Side-chain substitutions in a minibinder against exodeoxyribonuclease I

The target is exodeoxyribonuclease I from Gammaproteobacteria, possibly a single domain of the enzyme: MHATIAMAKLVKQAQPRLFDYLLQHRNKHKLNALIDVAEMTPLMHVSGMFGAARGNTSWVSPLAWHPDNKNAVIMCDLAGDITPLLELNADELRERLYTRRDQLAADQAPVPIKLVHINKCPVLAPAKTLLPENADRLGIDRQACLDNLKVLRQHPEIREKVVAIFAEAAPFTPNDDVDAKLYDGFFSDADKAAMRIIQQTKPQNLPALDLTFSDGRMKELLFRFRARNYPNTLDDAEQRRWLQHRQEVLSAERVQSYILQLESLYNLHEGDKEKMALLKALFDYGKQLVG

The starting design is a helical minibinder of 86 residues: MSKEDEKILEALLGRLAELAQIKFALEEKLEESGGKDKELKKALKIVKEKIEVVVKETENFLEKQDDDDDEVEFFRNLLAFFKIFM

The predicted pose of the binder on its target:
Amino acid sequence: MHATIAMAKLVKQAQPRLFDYLLQHRNKHKLNALIDVAEMTPLMHVSGMFGAARGNTSWVSPLAWHPDNKNAVIMCDLAGDITPLLELNADELRERLYTRRDQLAADQAPVPIKLVHINKCPVLAPAKTLLPENADRLGIDRQACLDNLKVLRQHPEIREKVVAIFAEAAPFTPNDDVDAKLYDGFFSDADKAAMRIIQQTKPQNLPALDLTFSDGRMKELLFRFRARNYPNTLDDAEQRRWLQHRQEVLSAERVQSYILQLESLYNLHEGDKEKMALLKALFDYGKQLVG
Amino acid sequence: MSKEDEKILEALLGRLAELAQIKFALEEKLEESGGKDKELKKALKIVKEKIEVVVKETENFLEKQDDDDDEVEFFRNLLAFFKIFM
Repeated sequence: MHATIAMAKLVKQAQPRLFDYLLQHRNKHKLNALIDVAEMTPLMHVSGMFGAARGNTSWVSPLAWHPDNKNAVIMCDLAGDITPLLELNADELRERLYTRRDQLAADQAPVPIKLVHINKCPVLAPAKTLLPENADRLGIDRQACLDNLKVLRQHPEIREKVVAIFAEAAPFTPNDDVDAKLYDGFFSDADKAAMRIIQQTKPQNLPALDLTFSDGRMKELLFRFRARNYPNTLDDAEQRRWLQHRQEVLSAERVQSYILQLESLYNLHEGDKEKMALLKALFDYGKQLVG
Repeated sequence: MSKEDEKILEALLGRLAELAQIKFALEEKLEESGGKDKELKKALKIVKEKIEVVVKETENFLEKQDDDDDEVEFFRNLLAFFKIFM
């Protein structure tokens, strides 16, 4: 009896209007109206890049539109450490942004910016539509975000620096060149037959080759390894795919499924020394996803 | 994504939002009682079990959808957001 009464009184706190708002504001034209780079008006944003411990959610501030892509806005994560934006020049910011995440020193704060593509159904709403108690449940330190926003508004040179990062992207040299010499450090000779087939296959024919890895899950695991260790090498479609994958993989259930699939393959191929070396590398990568 | 599939996802997520409201309300009331109210504990257990069912239904539905569809990615992000309320 009193549980029924309590339920009726408390339905209001979950912000059903926020849910409806998010549904109605997923298209490019409505999202473009939310973005005010001149005022740096803060937005709530949901993305796997923020991490499951933060509910995939943060407050962001639009700093500038991308210089070459009219659908992309350069956002600052207001919950991040903005010190790099204040202290580093554009070249230093670009270098740190292009550095693999696992290669940053413990005392190097990551650059707290990301691109948001308004034509790809991002989850955005005005930051103020999230009630204070719900922001607290998400672990959003609202005062810290507002303090960072105040600093960003007082330093207009940051806007020019972040635009410069994307206007003059450094020349790209891929680390996963299929030359056998480049693969000696990551893949054993056990991978060489599959890598030769990939090297000899034109890009448009690559989907037909996933049978070489016993099934398509091996190709997916290699993509995930690239994305985690070499995020700078991903094109726009691969970056979207990686962001979606990070949201799914950070669940403990999906990591457990990944490990069980590797154990199954391990048992099937126990006598194949070259395949076992590849499987061990993929197993060690899967352990890193948990840690 | 089809318009029928979109309506199904909207209904599932709307139901999760409602259940999350009820869960938070019950947790707050239980805390106010010092954790002693047995009827609130029973109600909270029922709501948590219902949330798990609807989350699994929503996840199964999304798994059948095209991974390259931006609207599917939007709904996956929305589920991830509301799971924190749950």

The site is largely helical. Target residues L18, F19, L22 and L23 form a hydrophobic surface that continues onto strand residues M44 and V46, with R26, K120 and R137 supplying positive charge around it. The starting binder presents its first and third helices to this surface. All structures and effects on binding described here are computed, and none is measured.

(1) D67P leaves predicted binding essentially unchanged. Binder D67 lies in a loop and has no persistent contact with the target, so proline, which restricts the backbone, has no stable interaction to displace. The variant cannot be placed reliably on the target, and the starting design remains the running best.

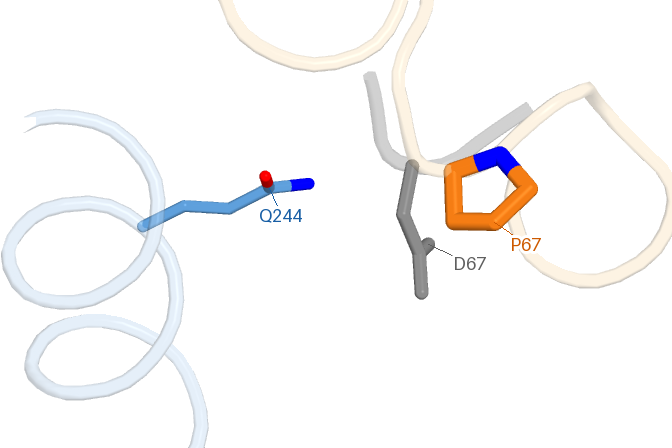
Binder substitution D67P near target Q244, with the old side chain in gray, the new one in orange and the target in blue. The close-ups each come from a single predicted structure, whose polar contacts are dashed; the text goes by what most predictions agree on, which may be fewer bonds.

(2) With A17V and F81M, predicted binding is weaker. In the binder's first helix, A17 only grazes target F19, whereas F81 in the third rests against target L18, M44, V46, T57 and L138. The variant has no dependable bound structure. Flexible methionine may fill this hollow less well than a flat ring, although the added bulk of valine could also contribute. Neither is kept.

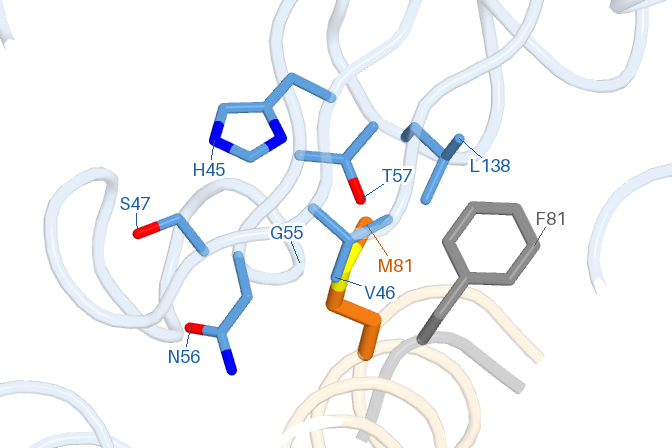
Binder substitution F81M among target V46, G55, T57 and L138.

(3) The pair F24Y and A25V, both in the first helix, ranks far higher. Binder F24 lies against target R137, but the tyrosine has no lasting partner, while position 25 moves from target L10 to V11. The binder shifts, bringing its A17 to target Q15 and its L78 to target V123, and drawing its F81 away from target L138. Valine's larger nonpolar surface may favor this new seating, but the two contributions cannot be separated. This variant becomes the running best.

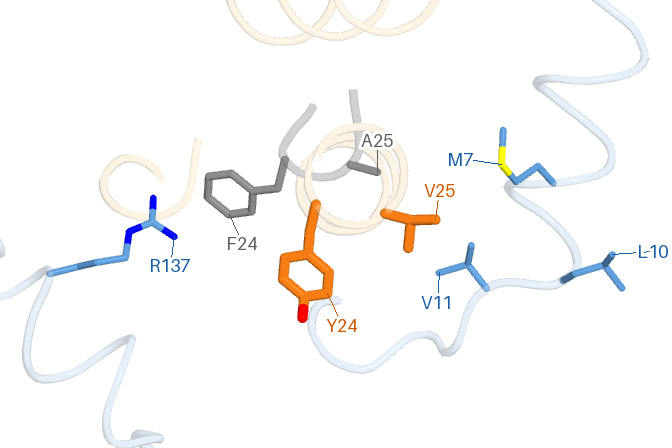
Binder substitutions F24Y and A25V with target M7, L10, V11 and R137.

(4) Predicted binding is sharply reduced by E71R and N77A, and both are discarded. In the third helix, binder E71 lightly brushes target R26 and C121, and binder N77 sits against target V46. No trustworthy complex is obtained for the variant. Arginine would bring positive charge near target R26 and alanine would withdraw packing from target V46, so either could be responsible.

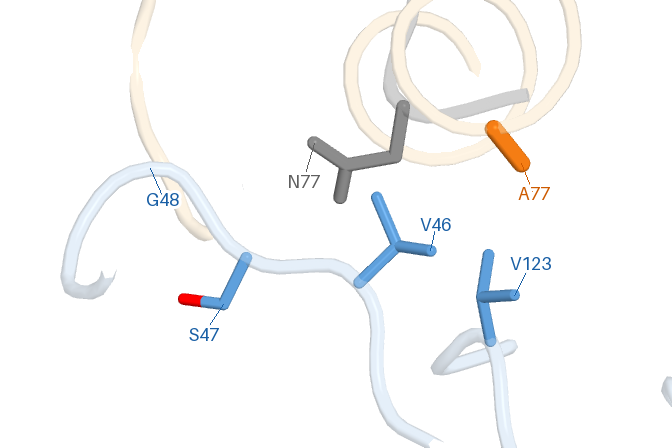
Binder substitution N77A beside target V46, S47, G48 and V123.

(5) Combining E18Y with F85W gives a variant that underperforms badly in silico. Binder E18, in the first helix, makes only marginal contact with target P16, and binder F85, late in the third, meets target N134. Both side chains grow and the binding position becomes uncertain. Crowding is a plausible cause at either place, and the running best stands.

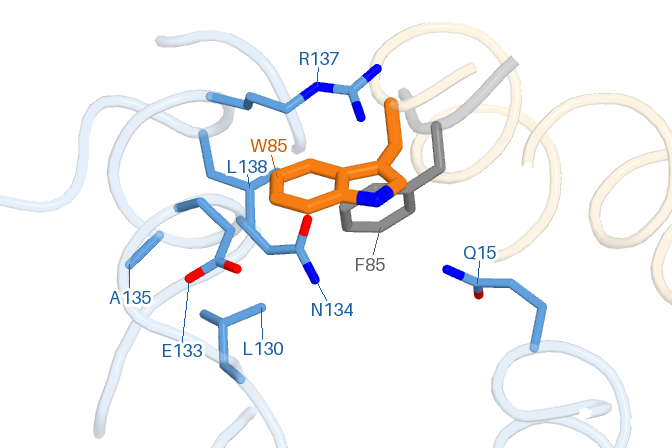
Binder substitution F85W near target L130, N134, R137 and L138.

(6) Q21H with L78E ranks far lower and is set aside. Binder Q21 lies along target V11, Q13, Q15 and P16 and hydrogen-bonds to the backbone of Q15. Binder L78 nestles against target F19, L22 and V123. The variant's placement is unresolved, but a carboxylate would be costly to bury among these nonpolar residues, and histidine may not reproduce glutamine's reach to the backbone.

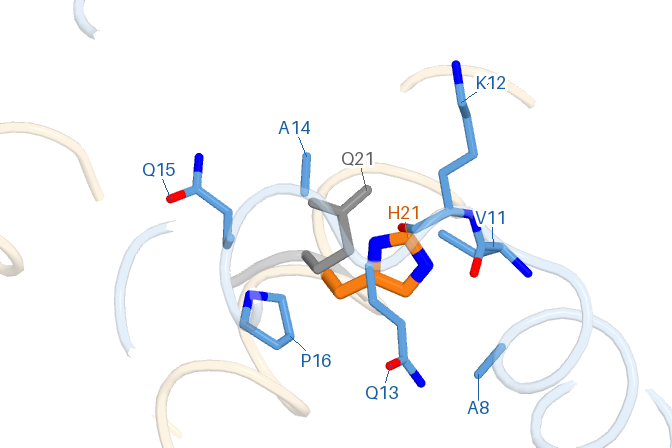
Binder substitution Q21H alongside target V11, Q13, Q15 and P16.

(7) F75Y and F82E together make predicted binding much weaker. On the third helix, binder F75 covers target L23, and binder F82 contacts target Q15, L18 and F19. The variant yields no reliable arrangement. Both substitutions add polarity against a mostly hydrophobic surface. Exchanging a ring for a charge looks the more disruptive, though it is not tested alone, and neither is retained.

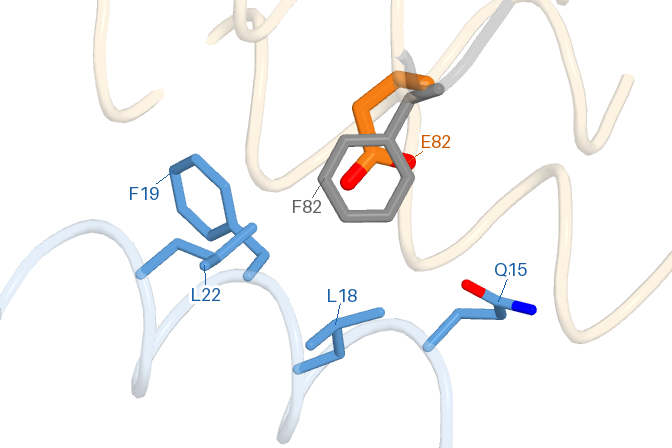
Binder substitution F82E facing target Q15, L18, F19 and L22.

(8) For E57Q with M86R, predicted binding is greatly reduced. Neither binder E57, in the second helix, nor the terminal M86 touches the target consistently, and the variant cannot be positioned with confidence. The contacts do not explain the loss, and the running best is unchanged.

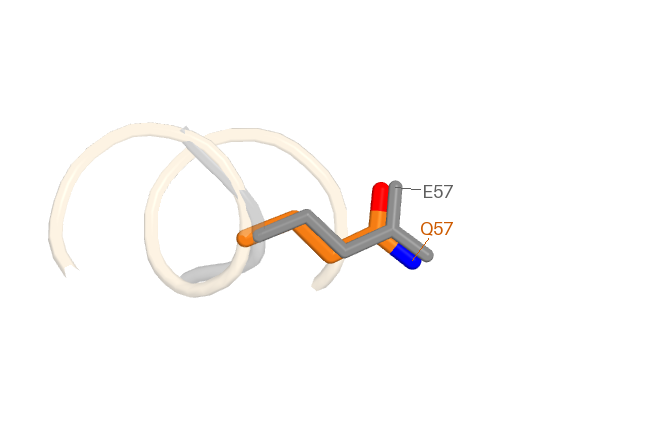
Binder substitution E57Q, with no target residue close enough to be drawn.

(9) E10I outperforms the running best in silico and replaces it. Binder E10, in the first helix, touches target L23 and forms a salt bridge with target R26. Isoleucine gives up that bridge, keeps L23 and also reaches target F19. Elsewhere, binder F82 gains target L22 and binder F85 gains target V11. Since this is the only substitution, the result suggests that covering the hydrophobic surface is worth more at this position than pairing charges.

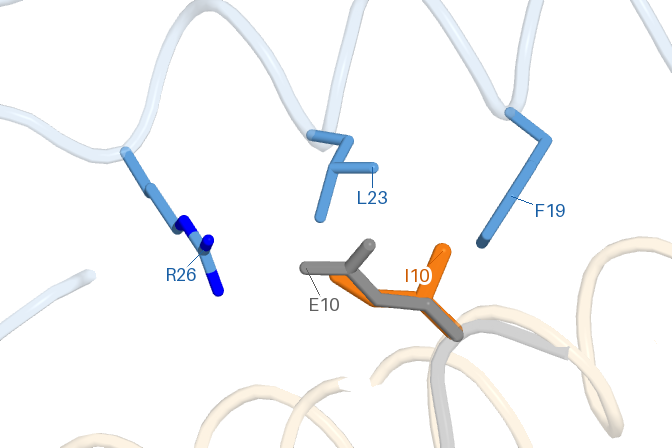
Binder substitution E10I with target F19, L23 and R26.

(10) Y24W and F85Y produce a variant that ranks far lower. Binder Y24 by now lies against target K12 and Q13, whereas tryptophan meets target E133 and R137. At binder position 85, contact with target V11 and N134 gives way to contact with L18, L130 and N134, including a hydrogen bond to N134. The binder moves, its A17 losing target Q15 and its F82 losing target Q15 and L18. The larger rings may pull it from a better fit, for which the hydrogen bond does not appear to compensate. Both are dropped.

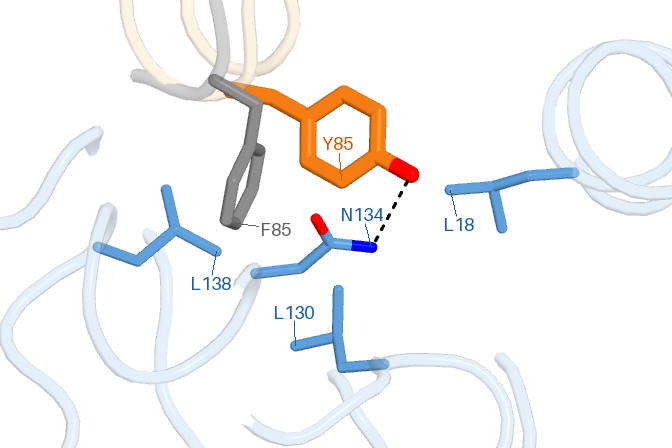
Binder substitution F85Y among target L18, L130, N134 and L138.

(11) F81W alone makes predicted binding far weaker and is not adopted. In the running best, binder F81 is surrounded by target L18, M44, V46 and L130, and with tryptophan no convincing complex forms. The indole is probably too large for this hollow. Read with the methionine in variant 2, which is not tested alone, this suggests a close match to phenylalanine's size and shape.

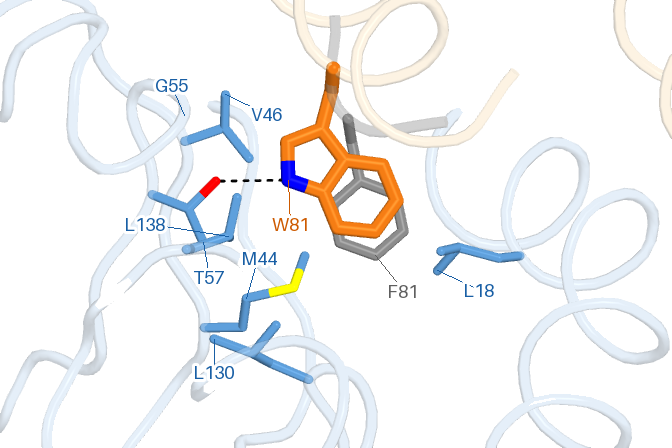
Binder substitution F81W among target L18, M44, V46 and L130.

(12) With E28A and F85L, predicted binding is greatly improved. Position 28, in the binder's first helix, has no sustained target contact before or after. Binder F85 presses on target V11 and N134, while leucine only skims these and target Q15, L18 and R137. The binder resettles, and its F82 loses target L22. A smaller residue at 85 may ease the fit, consistent with the outcomes of the tryptophan and tyrosine variants. However, alanine also removes a charge and favors helix formation, so the credit cannot be assigned. Both pass into the running best.

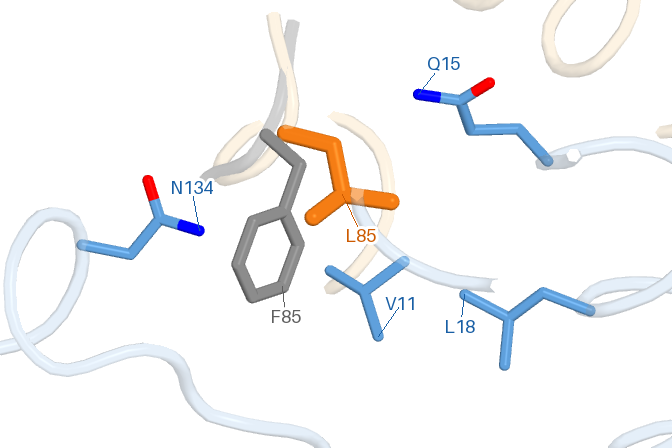
Binder substitution F85L with target V11, Q15, L18 and N134.

(13) D67P, now paired with I84A, underperforms by a wide margin in silico. Binder D67 grazes target A237, and proline has no regular partner. Binder I84, in the third helix, fits against target G55, N134 and L138 and makes a backbone hydrogen bond to target R137. Alanine keeps only faint contact with G55 and L138. As the binder shifts, its F74, F81 and L85 pick up target L22, T57 and N134 respectively, but its Y24, N77 and F81 lose target Q13, V123 and L22. The loss of isoleucine's bulk is the likelier cause, since D67P is neutral in variant 1, albeit in another background. Neither is carried forward.

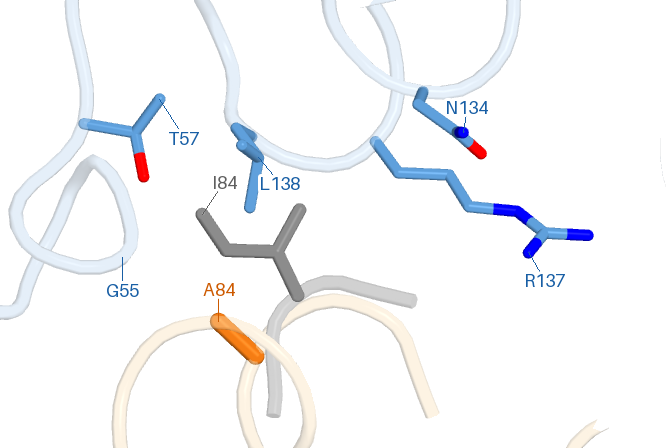
Binder substitution I84A near target G55, N134, R137 and L138.

(14) Predicted binding is reduced by L13V and A20V, both in the first helix. Binder position 13 still meets target F19, but contact between position 20 and target Q15 loosens. The binder slides, so that its Q21 hydrogen-bonds to the backbone of target V11 instead of Q13 and gains contact with Q15. Binder E18 takes up target P16 as binder A17 leaves it, and binder Y24 loses target Q13. Valine, branched close to the backbone, may disturb the helix's close approach at either position. The running best is retained.

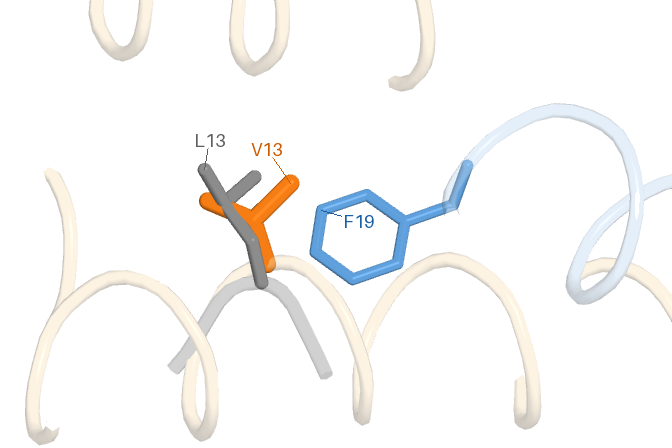
Binder substitution L13V beside target F19.

The best design overall is variant 12, which carries E10I, F24Y, A25V, E28A and F85L and ranks far above the start, with a confidently modelled interface: MSKEDEKILIALLGRLAELAQIKYVLEAKLEESGGKDKELKKALKIVKEKIEVVVKETENFLEKQDDDDDEVEFFRNLLAFFKILM

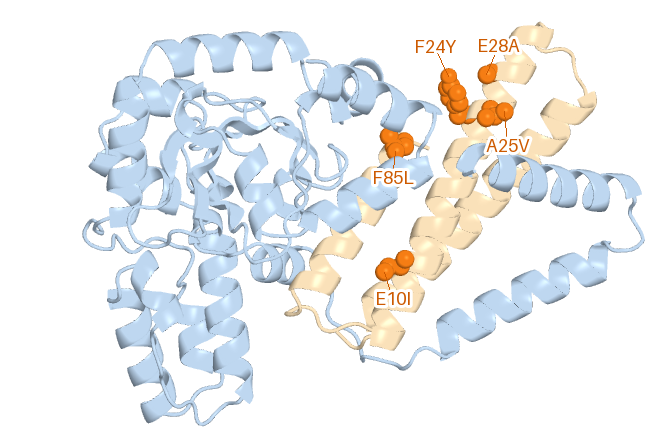
The final complex, with the target in pale blue, the binder in pale orange and the side chains that differ from the start as orange spheres.

For this target, the predictions favor a well-fitted hydrophobic core. On the binder's third helix, F74, F75, L78 and F82 cover the surface around target F19 and L23, F81 fills the hollow by target M44 and V46, and I84 provides nonpolar bulk against target G55 and L138. On the first helix, I10 and L13 extend the coverage of target F19, small A17 and A20 sit close to target Q15, and Q21 and Y24 engage the region of target Q13. At the edge, binder E6 and E71 form salt bridges with target R26.

The clearest preferences, each from a single substitution, are isoleucine over glutamate at binder position 10 and phenylalanine over tryptophan at 81. Y24 with V25, and A28 with L85, are favored as pairs. With less certainty, because the substitutions are paired, the predictions disfavor negative charge at binder positions 78 and 82, positive charge at 71, larger rings at 85 and shortening the side chain at 84.